Mutating a minibinder against phosphoserine phosphatase

The target is phosphoserine phosphatase from an Actinomycetota bacterium, possibly a single domain of it.

Target sequence: MLRDIKLAVFDLDGTLTKPISSWEHLHRHLGTWEANGKDNLVKFLAKEITYDEFAYLDAINWKGTPVTKIKEIAAKIEYINGAELLIRKLKEKGIEIALISGGLSVIAEKVARDFEIKYWWANELVEKNGVLTGEVKVHVSFNGKLIILQKLLKALKIKPDQVISFGDTDGDLCLFQNSGISIAINPISEDVAQAADYVVESFKQVLALKII

Starting binder: MSKLKRKLKKFLERFNELAESYEKNKDDEKLVREVFEIFREYFYYYDFAKESKEEGEIDEDLAKYLEPILDEATFRKVKKLIREIAERIAERR

This is the structural model for those sequences.
Amino acid sequence: MLRDIKLAVFDLDGTLTKPISSWEHLHRHLGTWEANGKDNLVKFLAKEITYDEFAYLDAINWKGTPVTKIKEIAAKIEYINGAELLIRKLKEKGIEIALISGGLSVIAEKVARDFEIKYWWANELVEKNGVLTGEVKVHVSFNGKLIILQKLLKALKIKPDQVISFGDTDGDLCLFQNSGISIAINPISEDVAQAADYVVESFKQVLALKII
Amino acid sequence: MSKLKRKLKKFLERFNELAESYEKNKDDEKLVREVFEIFREYFYYYDFAKESKEEGEIDEDLAKYLEPILDEATFRKVKKLIREIAERIAERR
């Protein structure tokens, strides 16, 4: 008998979408990676700046960029194999779907629209008059996904052991630790893989496990 | 021994083991990944140790685990090495 799962929580970058960082994806398409984005990442990884400072430093490089350009870049995002099918099967079973992402809202919104996901959070590049202002609203910090999950569980009256979570990075460990079932999809490290109940390379493999 | 002191003791033992192993084999990517993670954890304990020292007395047993973490030469070395590793990670992306 399968566990009584009522909520499936997904990370975005590297989990539902192929790029492991939507911030890096945007840098590369706008030509700002080598000049700025790489150094911003080094500072964050080396603990010289916070996640919020990292987001700010990335966002200021994109001031003045047309929103239409950003949406064109988001439209080219490729999905991890089997993601749409898995989400459809979860919905057919009456399971709520949530997306909690430290990535960019322009991409998260596209994914939520394509997969008809009702509950989603991501970080917002501020726009005014059709262009990016260079400002960012950080709704989801690197280790802040748990607060959002806890609020959602309370609102939906769902217990942690009724959650299945999907992720690929250290930022997802808090979700894994507060879920009944945790799935690492293409995890970035052995530590992330060891923290999950299952490790897969595609969502087709999740369907083959028959745990849902 | 309190849970905190036990965590600090295990951290220090693993930190020293990984740092020593890293000096011997900087090209082992699995080792470098573990070293990167323990160096990032070092900064968490460094901030904790610094705040604890500033806010009040540290009991004598706790102090023996915090003093190695607060060592200035260690801090500078970890800061340099974690940046070198971060640059390698970013270059591969």

Every structure and effect reported here rests on a computed prediction of the interface, not on measurement.

Q: Binder Phe36 sits in helix 2. What does p.Phe36Val do?

A: The variant ranks far lower than the start. Phe36 rests against target Leu45, and with valine the binder has no reliable placement. Valine is also hydrophobic, but probably too short to replace the ring.

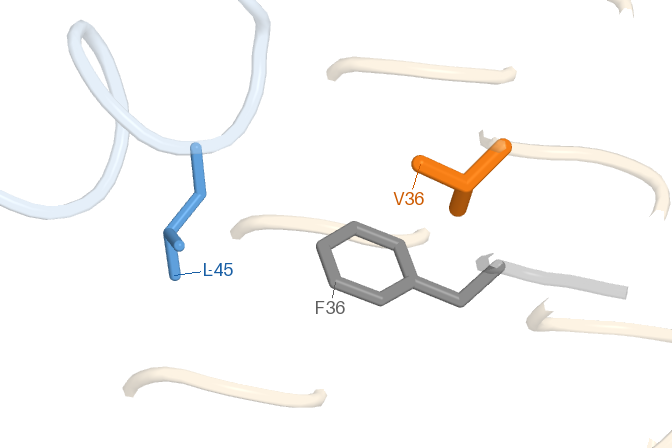
The p.Phe36Val site beside target Leu45, with the old side chain gray, the new one orange and the target blue. In every panel, a dashed line is a polar contact in that particular model; a bond that most other predictions lack is treated as absent in the text.

Q: What about p.Ile89Met, in helix 4?

A: It is a poorer predicted binder. Ile89 also lies against target Leu45, which methionine only grazes. A flexible, unbranched chain may fill this space less well.

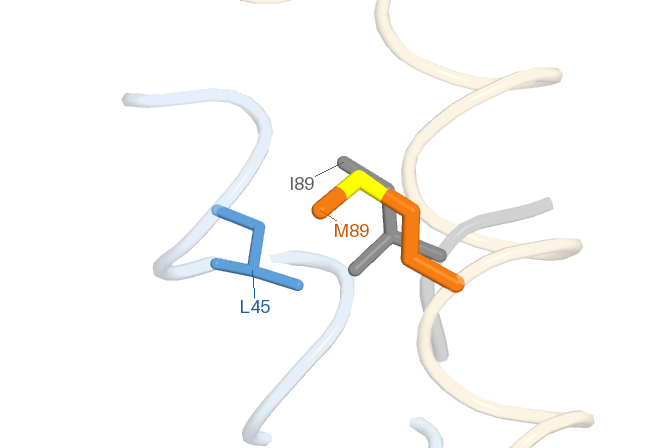
The p.Ile89Met site with target Leu45.

Q: How do p.Ala86Pro and p.Glu91Lys fare together in helix 4?

A: They rank far lower. Ala86 nestles against target Val42, Leu45 and Ala46, while Glu91 forms a salt bridge with target Lys38. The new contacts are uncertain. Proline could disrupt the helix and lysine could repel Lys38, but this trial cannot separate the two.

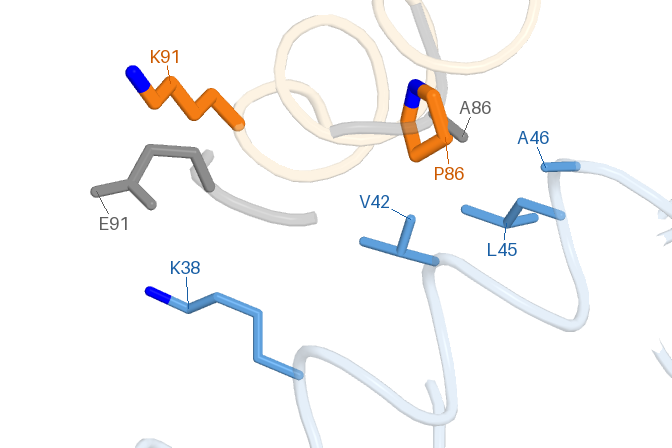
Mutations p.Ala86Pro and p.Glu91Lys overlaid on the earlier pose, with target Lys38, Val42, Leu45 and Ala46.

Q: What happens with p.Arg93Lys, at the binder's tail?

A: The result is a far poorer predicted binder. Arg93 makes a salt bridge with target Glu24, a backbone hydrogen bond to target Arg28 and a contact with target Leu41. Lysine keeps the charge yet yields no dependable complex, suggesting that arginine's reach or broad guanidinium group matters.

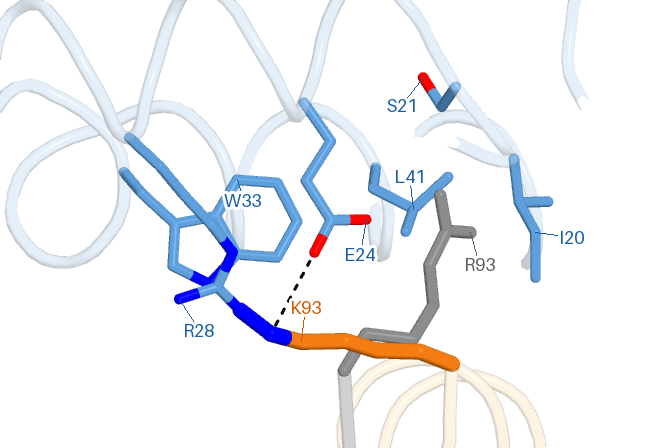
The p.Arg93Lys site near target Glu24, Arg28 and Leu41.

Q: Suppose helix 4 takes p.Ala86Lys and p.Glu91Arg?

A: This design ranks far lower. It has no trustworthy pose to set beside the original packing and salt bridge. Lysine may be too long for alanine's spot by target Val42, Leu45 and Ala46, and arginine may repel target Lys38. Either could be responsible.

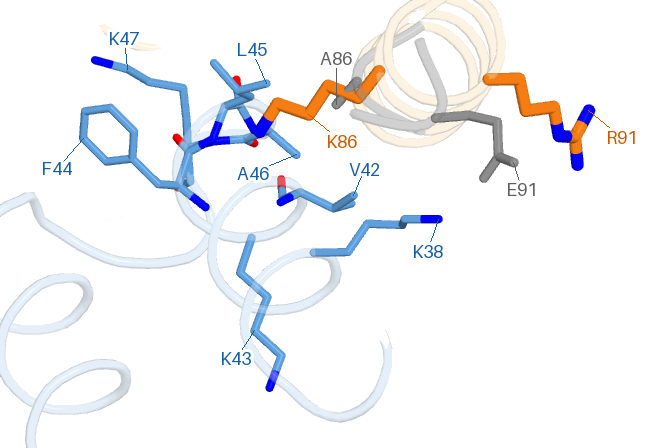
Mutations p.Ala86Lys and p.Glu91Arg overlaid on the earlier pose, near target Lys38, Val42, Leu45 and Ala46.

Q: What follows from p.Leu12Lys in helix 1 with p.Val35Tyr in helix 2?

A: The pair ranks lower. Neither position touches the target steadily, before or after. Elsewhere, binder Arg40 loses its hydrogen bond to the target's Leu45 backbone and its packing against target Lys47, and binder Arg83 loses its salt bridge with target Asp39. The mutations may act indirectly, by shifting the binder's helices.

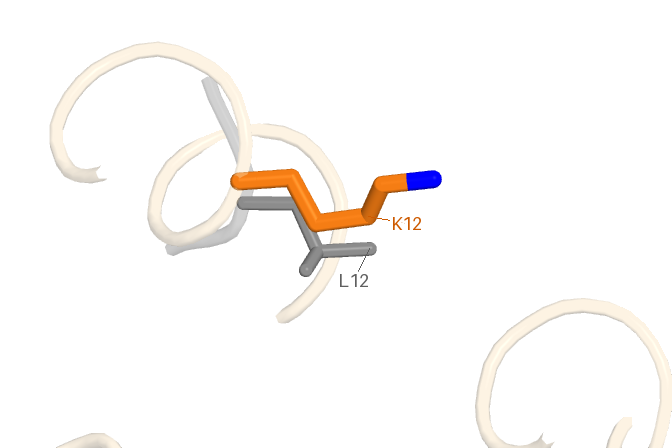
The p.Leu12Lys site, with the old binder overlaid on the new pose and no target residue close enough to draw.

Q: How does helix 4 respond to two tyrosines, p.Ile82Tyr and p.Ala86Tyr?

A: The design is a far poorer predicted binder. Ile82 and Ala86 both meet target Ala46, and with the rings present no clear binding arrangement emerges. Crowding where the two helices approach is plausible, though neither mutation is tested alone.

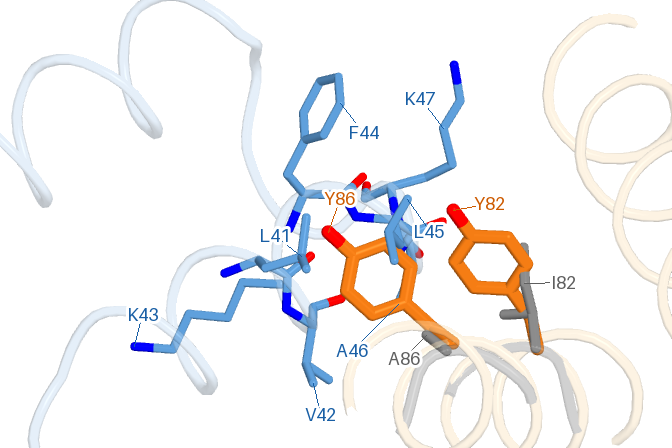
Mutations p.Ile82Tyr and p.Ala86Tyr overlaid on the earlier pose, near target Val42, Leu45 and Ala46.

Q: And p.Asn25Tyr, in a binder loop?

A: It ranks about the same. Neither side chain keeps contact with the target, and the start remains the running best.

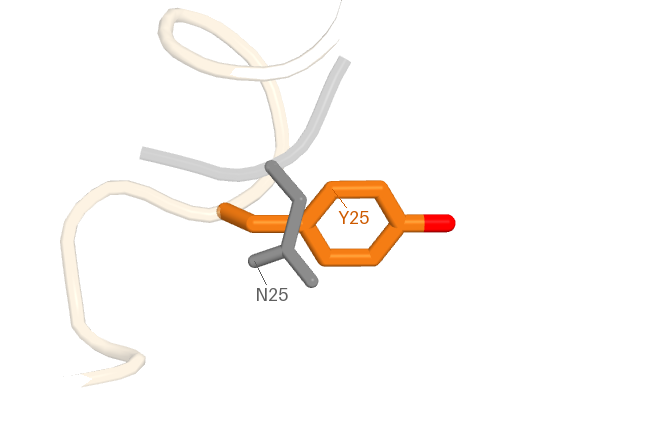
The p.Asn25Tyr site, with no target residue close enough to draw.

Q: What comes of p.Arg40Gln in helix 2 with p.Glu91Trp in helix 4?

A: The combination is a poorer predicted binder. Arg40 hydrogen-bonds to the target's Leu45 backbone but lies against the like charge of target Lys47. The variant's placement is unresolved. Tryptophan cannot reproduce Glu91's salt bridge with target Lys38, which may be the cost, but glutamine's share is unknown.

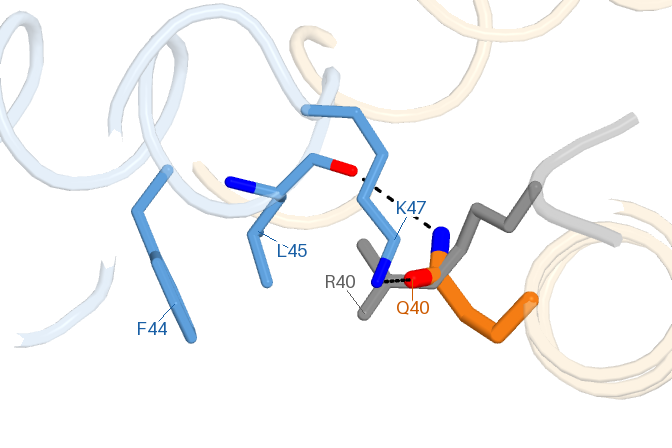
The p.Arg40Gln site with target Phe44, Leu45 and Lys47.

Q: What does swapping isomers in helix 4, p.Ile89Leu, do?

A: It ranks far lower. Isoleucine contacts target Leu45, whereas the leucine variant cannot be placed with confidence. Since methionine also falls short, isoleucine's branching near the backbone may matter, although the contacts do not explain so large a drop.

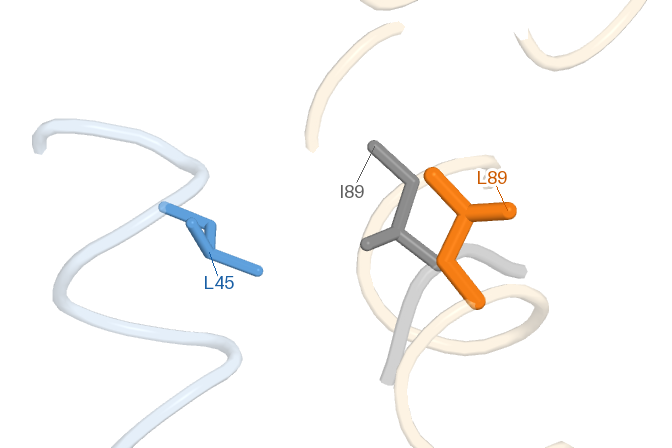
The p.Ile89Leu site with target Leu45.

Q: How does p.Phe43Ala, in helix 2, compare?

A: It ranks lower. Phe43 leans on target Lys47, and without the ring the modelled complex is uncertain. Lysine's long hydrocarbon stem offers a packing surface that alanine probably cannot reach.

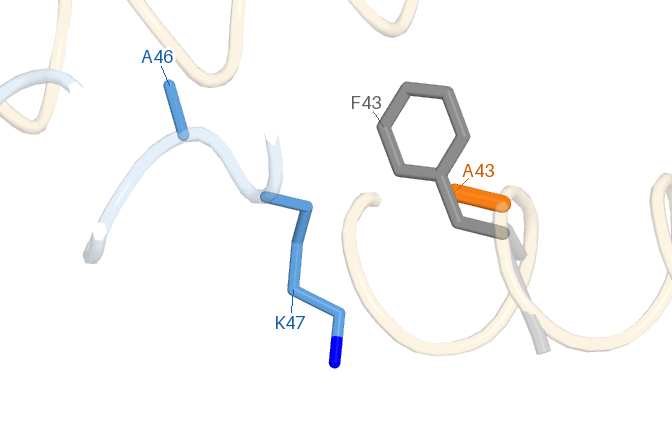
Mutation p.Phe43Ala overlaid on the earlier pose, with target Ala46 and Lys47.

Q: What if p.Arg40Asp reverses a charge in helix 2?

A: The variant is a better predicted binder and becomes the running best. Arginine's hydrogen bond to the target's Leu45 backbone is gone, but aspartate still touches target Lys47 and now forms a salt bridge with it. Relieving the repulsion between two positive groups probably outweighs the lost bond, and the new attraction may help.

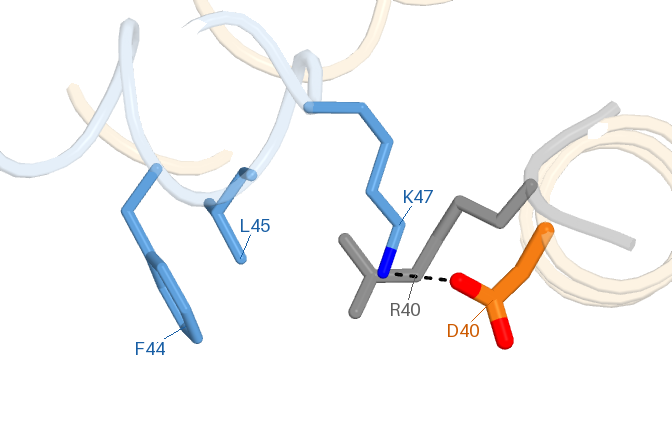
The p.Arg40Asp site with target Phe44, Leu45 and Lys47.

Q: With Asp40 in place, what do p.Phe39Leu in helix 2 and p.Ala90Val in helix 4 do?

A: They rank higher, and both join the running best. Position 39 has no steady target contact either way. Ala90 only brushes target Trp33, Lys38, Leu41 and Val42, whereas valine settles against them. Binder Ile82 gains contact with target Lys47 and binder Arg83 with target Ala46, while binder Ile89 leaves target Leu45. Filling a largely hydrophobic patch is a plausible explanation, but valine's effect is not isolated.

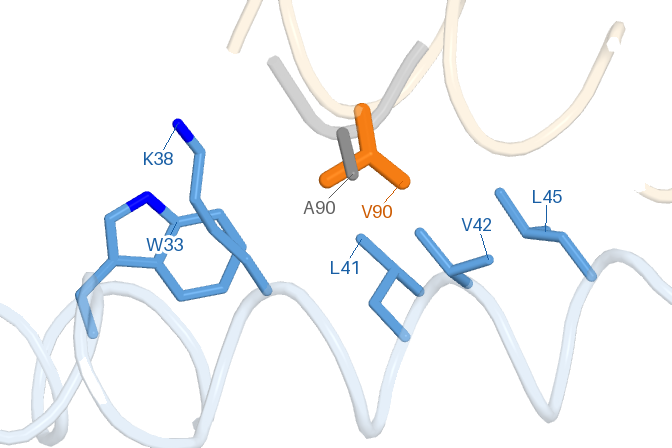
The p.Ala90Val site near target Trp33, Lys38, Leu41 and Val42.

Q: Where do p.Lys5Glu in helix 1 and p.Ser52Ala in helix 2 leave the design?

A: It ranks about level with the running best. Both positions lack lasting target contacts before and after, and neither mutation is kept.

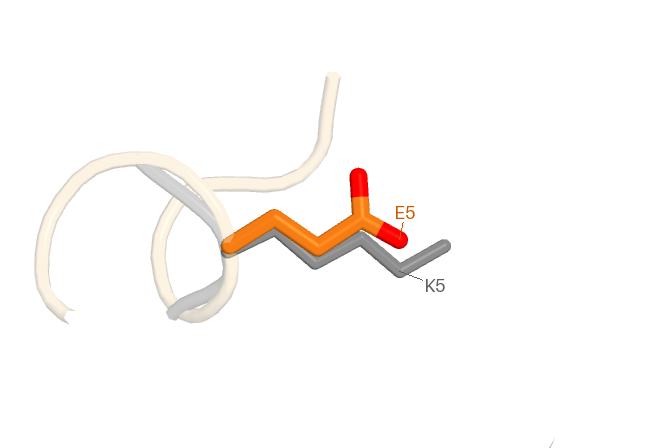
The p.Lys5Glu site, with no target residue close enough to draw.

Q: What is the effect of p.Lys64Pro, in helix 3?

A: The ranking is essentially unchanged, and the running best stands. Neither residue engages the target. Proline often disturbs helices, but appears tolerated here.

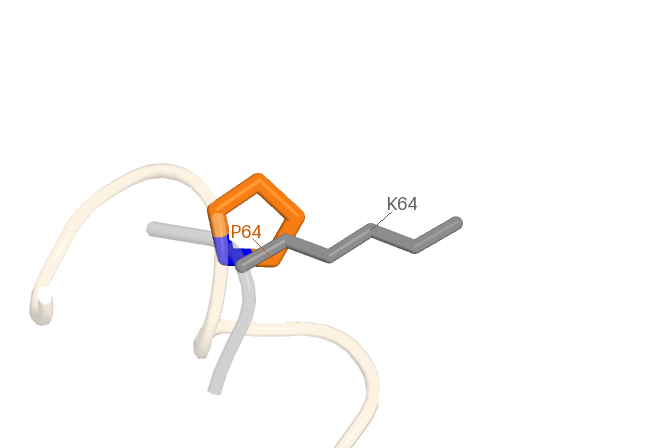
The p.Lys64Pro site, with no target residue close enough to draw.

Q: What about p.Ile82Asn with p.Arg83Tyr, in helix 4?

A: This is a far poorer predicted binder. Asn82 trades packing against target Ala46 and Lys47 for a hydrogen bond to the Ala46 backbone. Tyr83 still touches target Val42, Ala46 and Glu48, but lacks arginine's salt bridges with target Asp39 and Glu48. Binder Ala86 also loses target Val42. The new hydrogen bond apparently cannot repay these losses, though the blame cannot be divided.

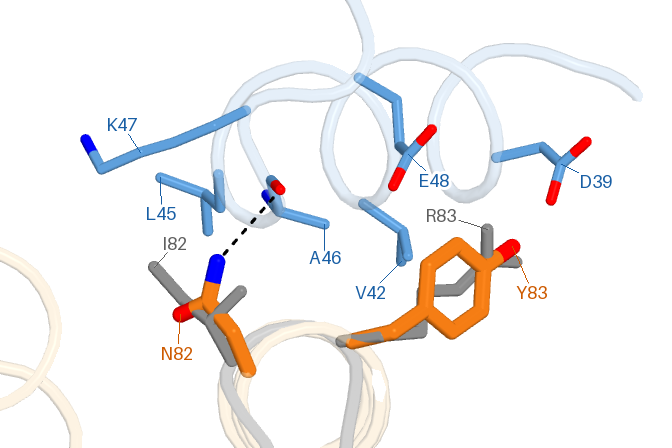
Mutations p.Ile82Asn and p.Arg83Tyr near target Asp39, Val42, Ala46, Lys47 and Glu48.

Q: How do p.Asp40Asn and p.Phe48Met fare in helix 2?

A: They rank about the same and are not carried forward. Asn40 replaces the salt bridge to target Lys47 with a hydrogen bond, and removes a negative charge near target Asp170. Binder position 48 makes no steady target contact in either form. The changes at 40 may offset each other, suggesting that a neutral polar partner for Lys47 can serve.

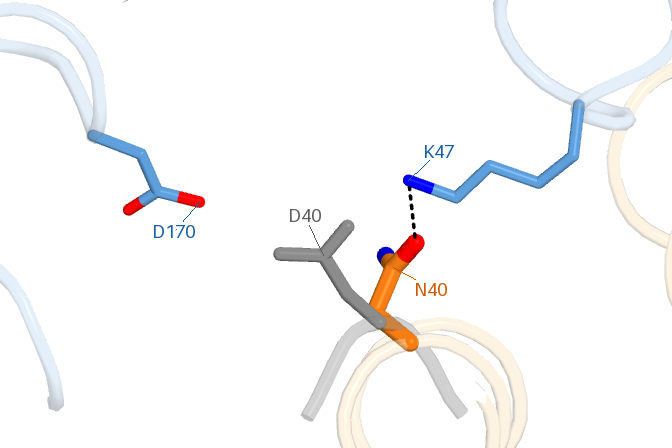
The p.Asp40Asn site with target Lys47 and Asp170.

The overall best carries p.Phe39Leu, p.Arg40Asp and p.Ala90Val. It ranks far higher than the start, and its interface is predicted with confidence.

Final binder: MSKLKRKLKKFLERFNELAESYEKNKDDEKLVREVFEILDEYFYYYDFAKESKEEGEIDEDLAKYLEPILDEATFRKVKKLIREIAERIVERR

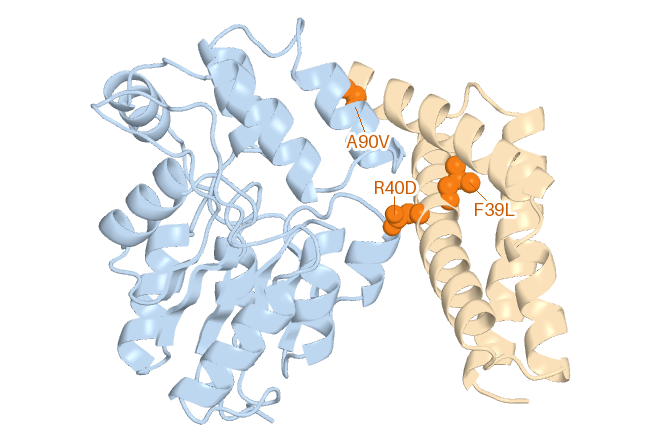
The final complex, with the target pale blue, the binder pale orange and side chains that differ from the start as orange spheres.

For this target, the predictions favor close hydrophobic packing from binder helices 2 and 4. Phe36 covers target Leu45, Phe43 lies along target Lys47, and Ile82 meets target Ala46 and Lys47. Small Ala86 sits against target Val42, Leu45 and Ala46, while the somewhat larger Val90, introduced alongside Leu39, reaches the patch around target Trp33 and Leu41. Isoleucine is preferred at 89 in the starting design, although its target contact later disappears.

Around that packing, they favor complementary charges: binder Arg83 for target Asp39 and Glu48, binder Glu91 for target Lys38, and binder Arg93 for target Glu24. Binder position 40 suits aspartate, or apparently asparagine, facing target Lys47. The evidence for positions 82, 83, 86, 90 and 91 comes only from paired mutations.

The predictions argue against shrinking the binder's rings at 36 and 43, putting proline or bulk at 86, and placing positive charge at 40 or 91. Even conservative swaps at 89 and 93 are costly, and positions away from the interface, though often tolerant, can still disturb contacts elsewhere.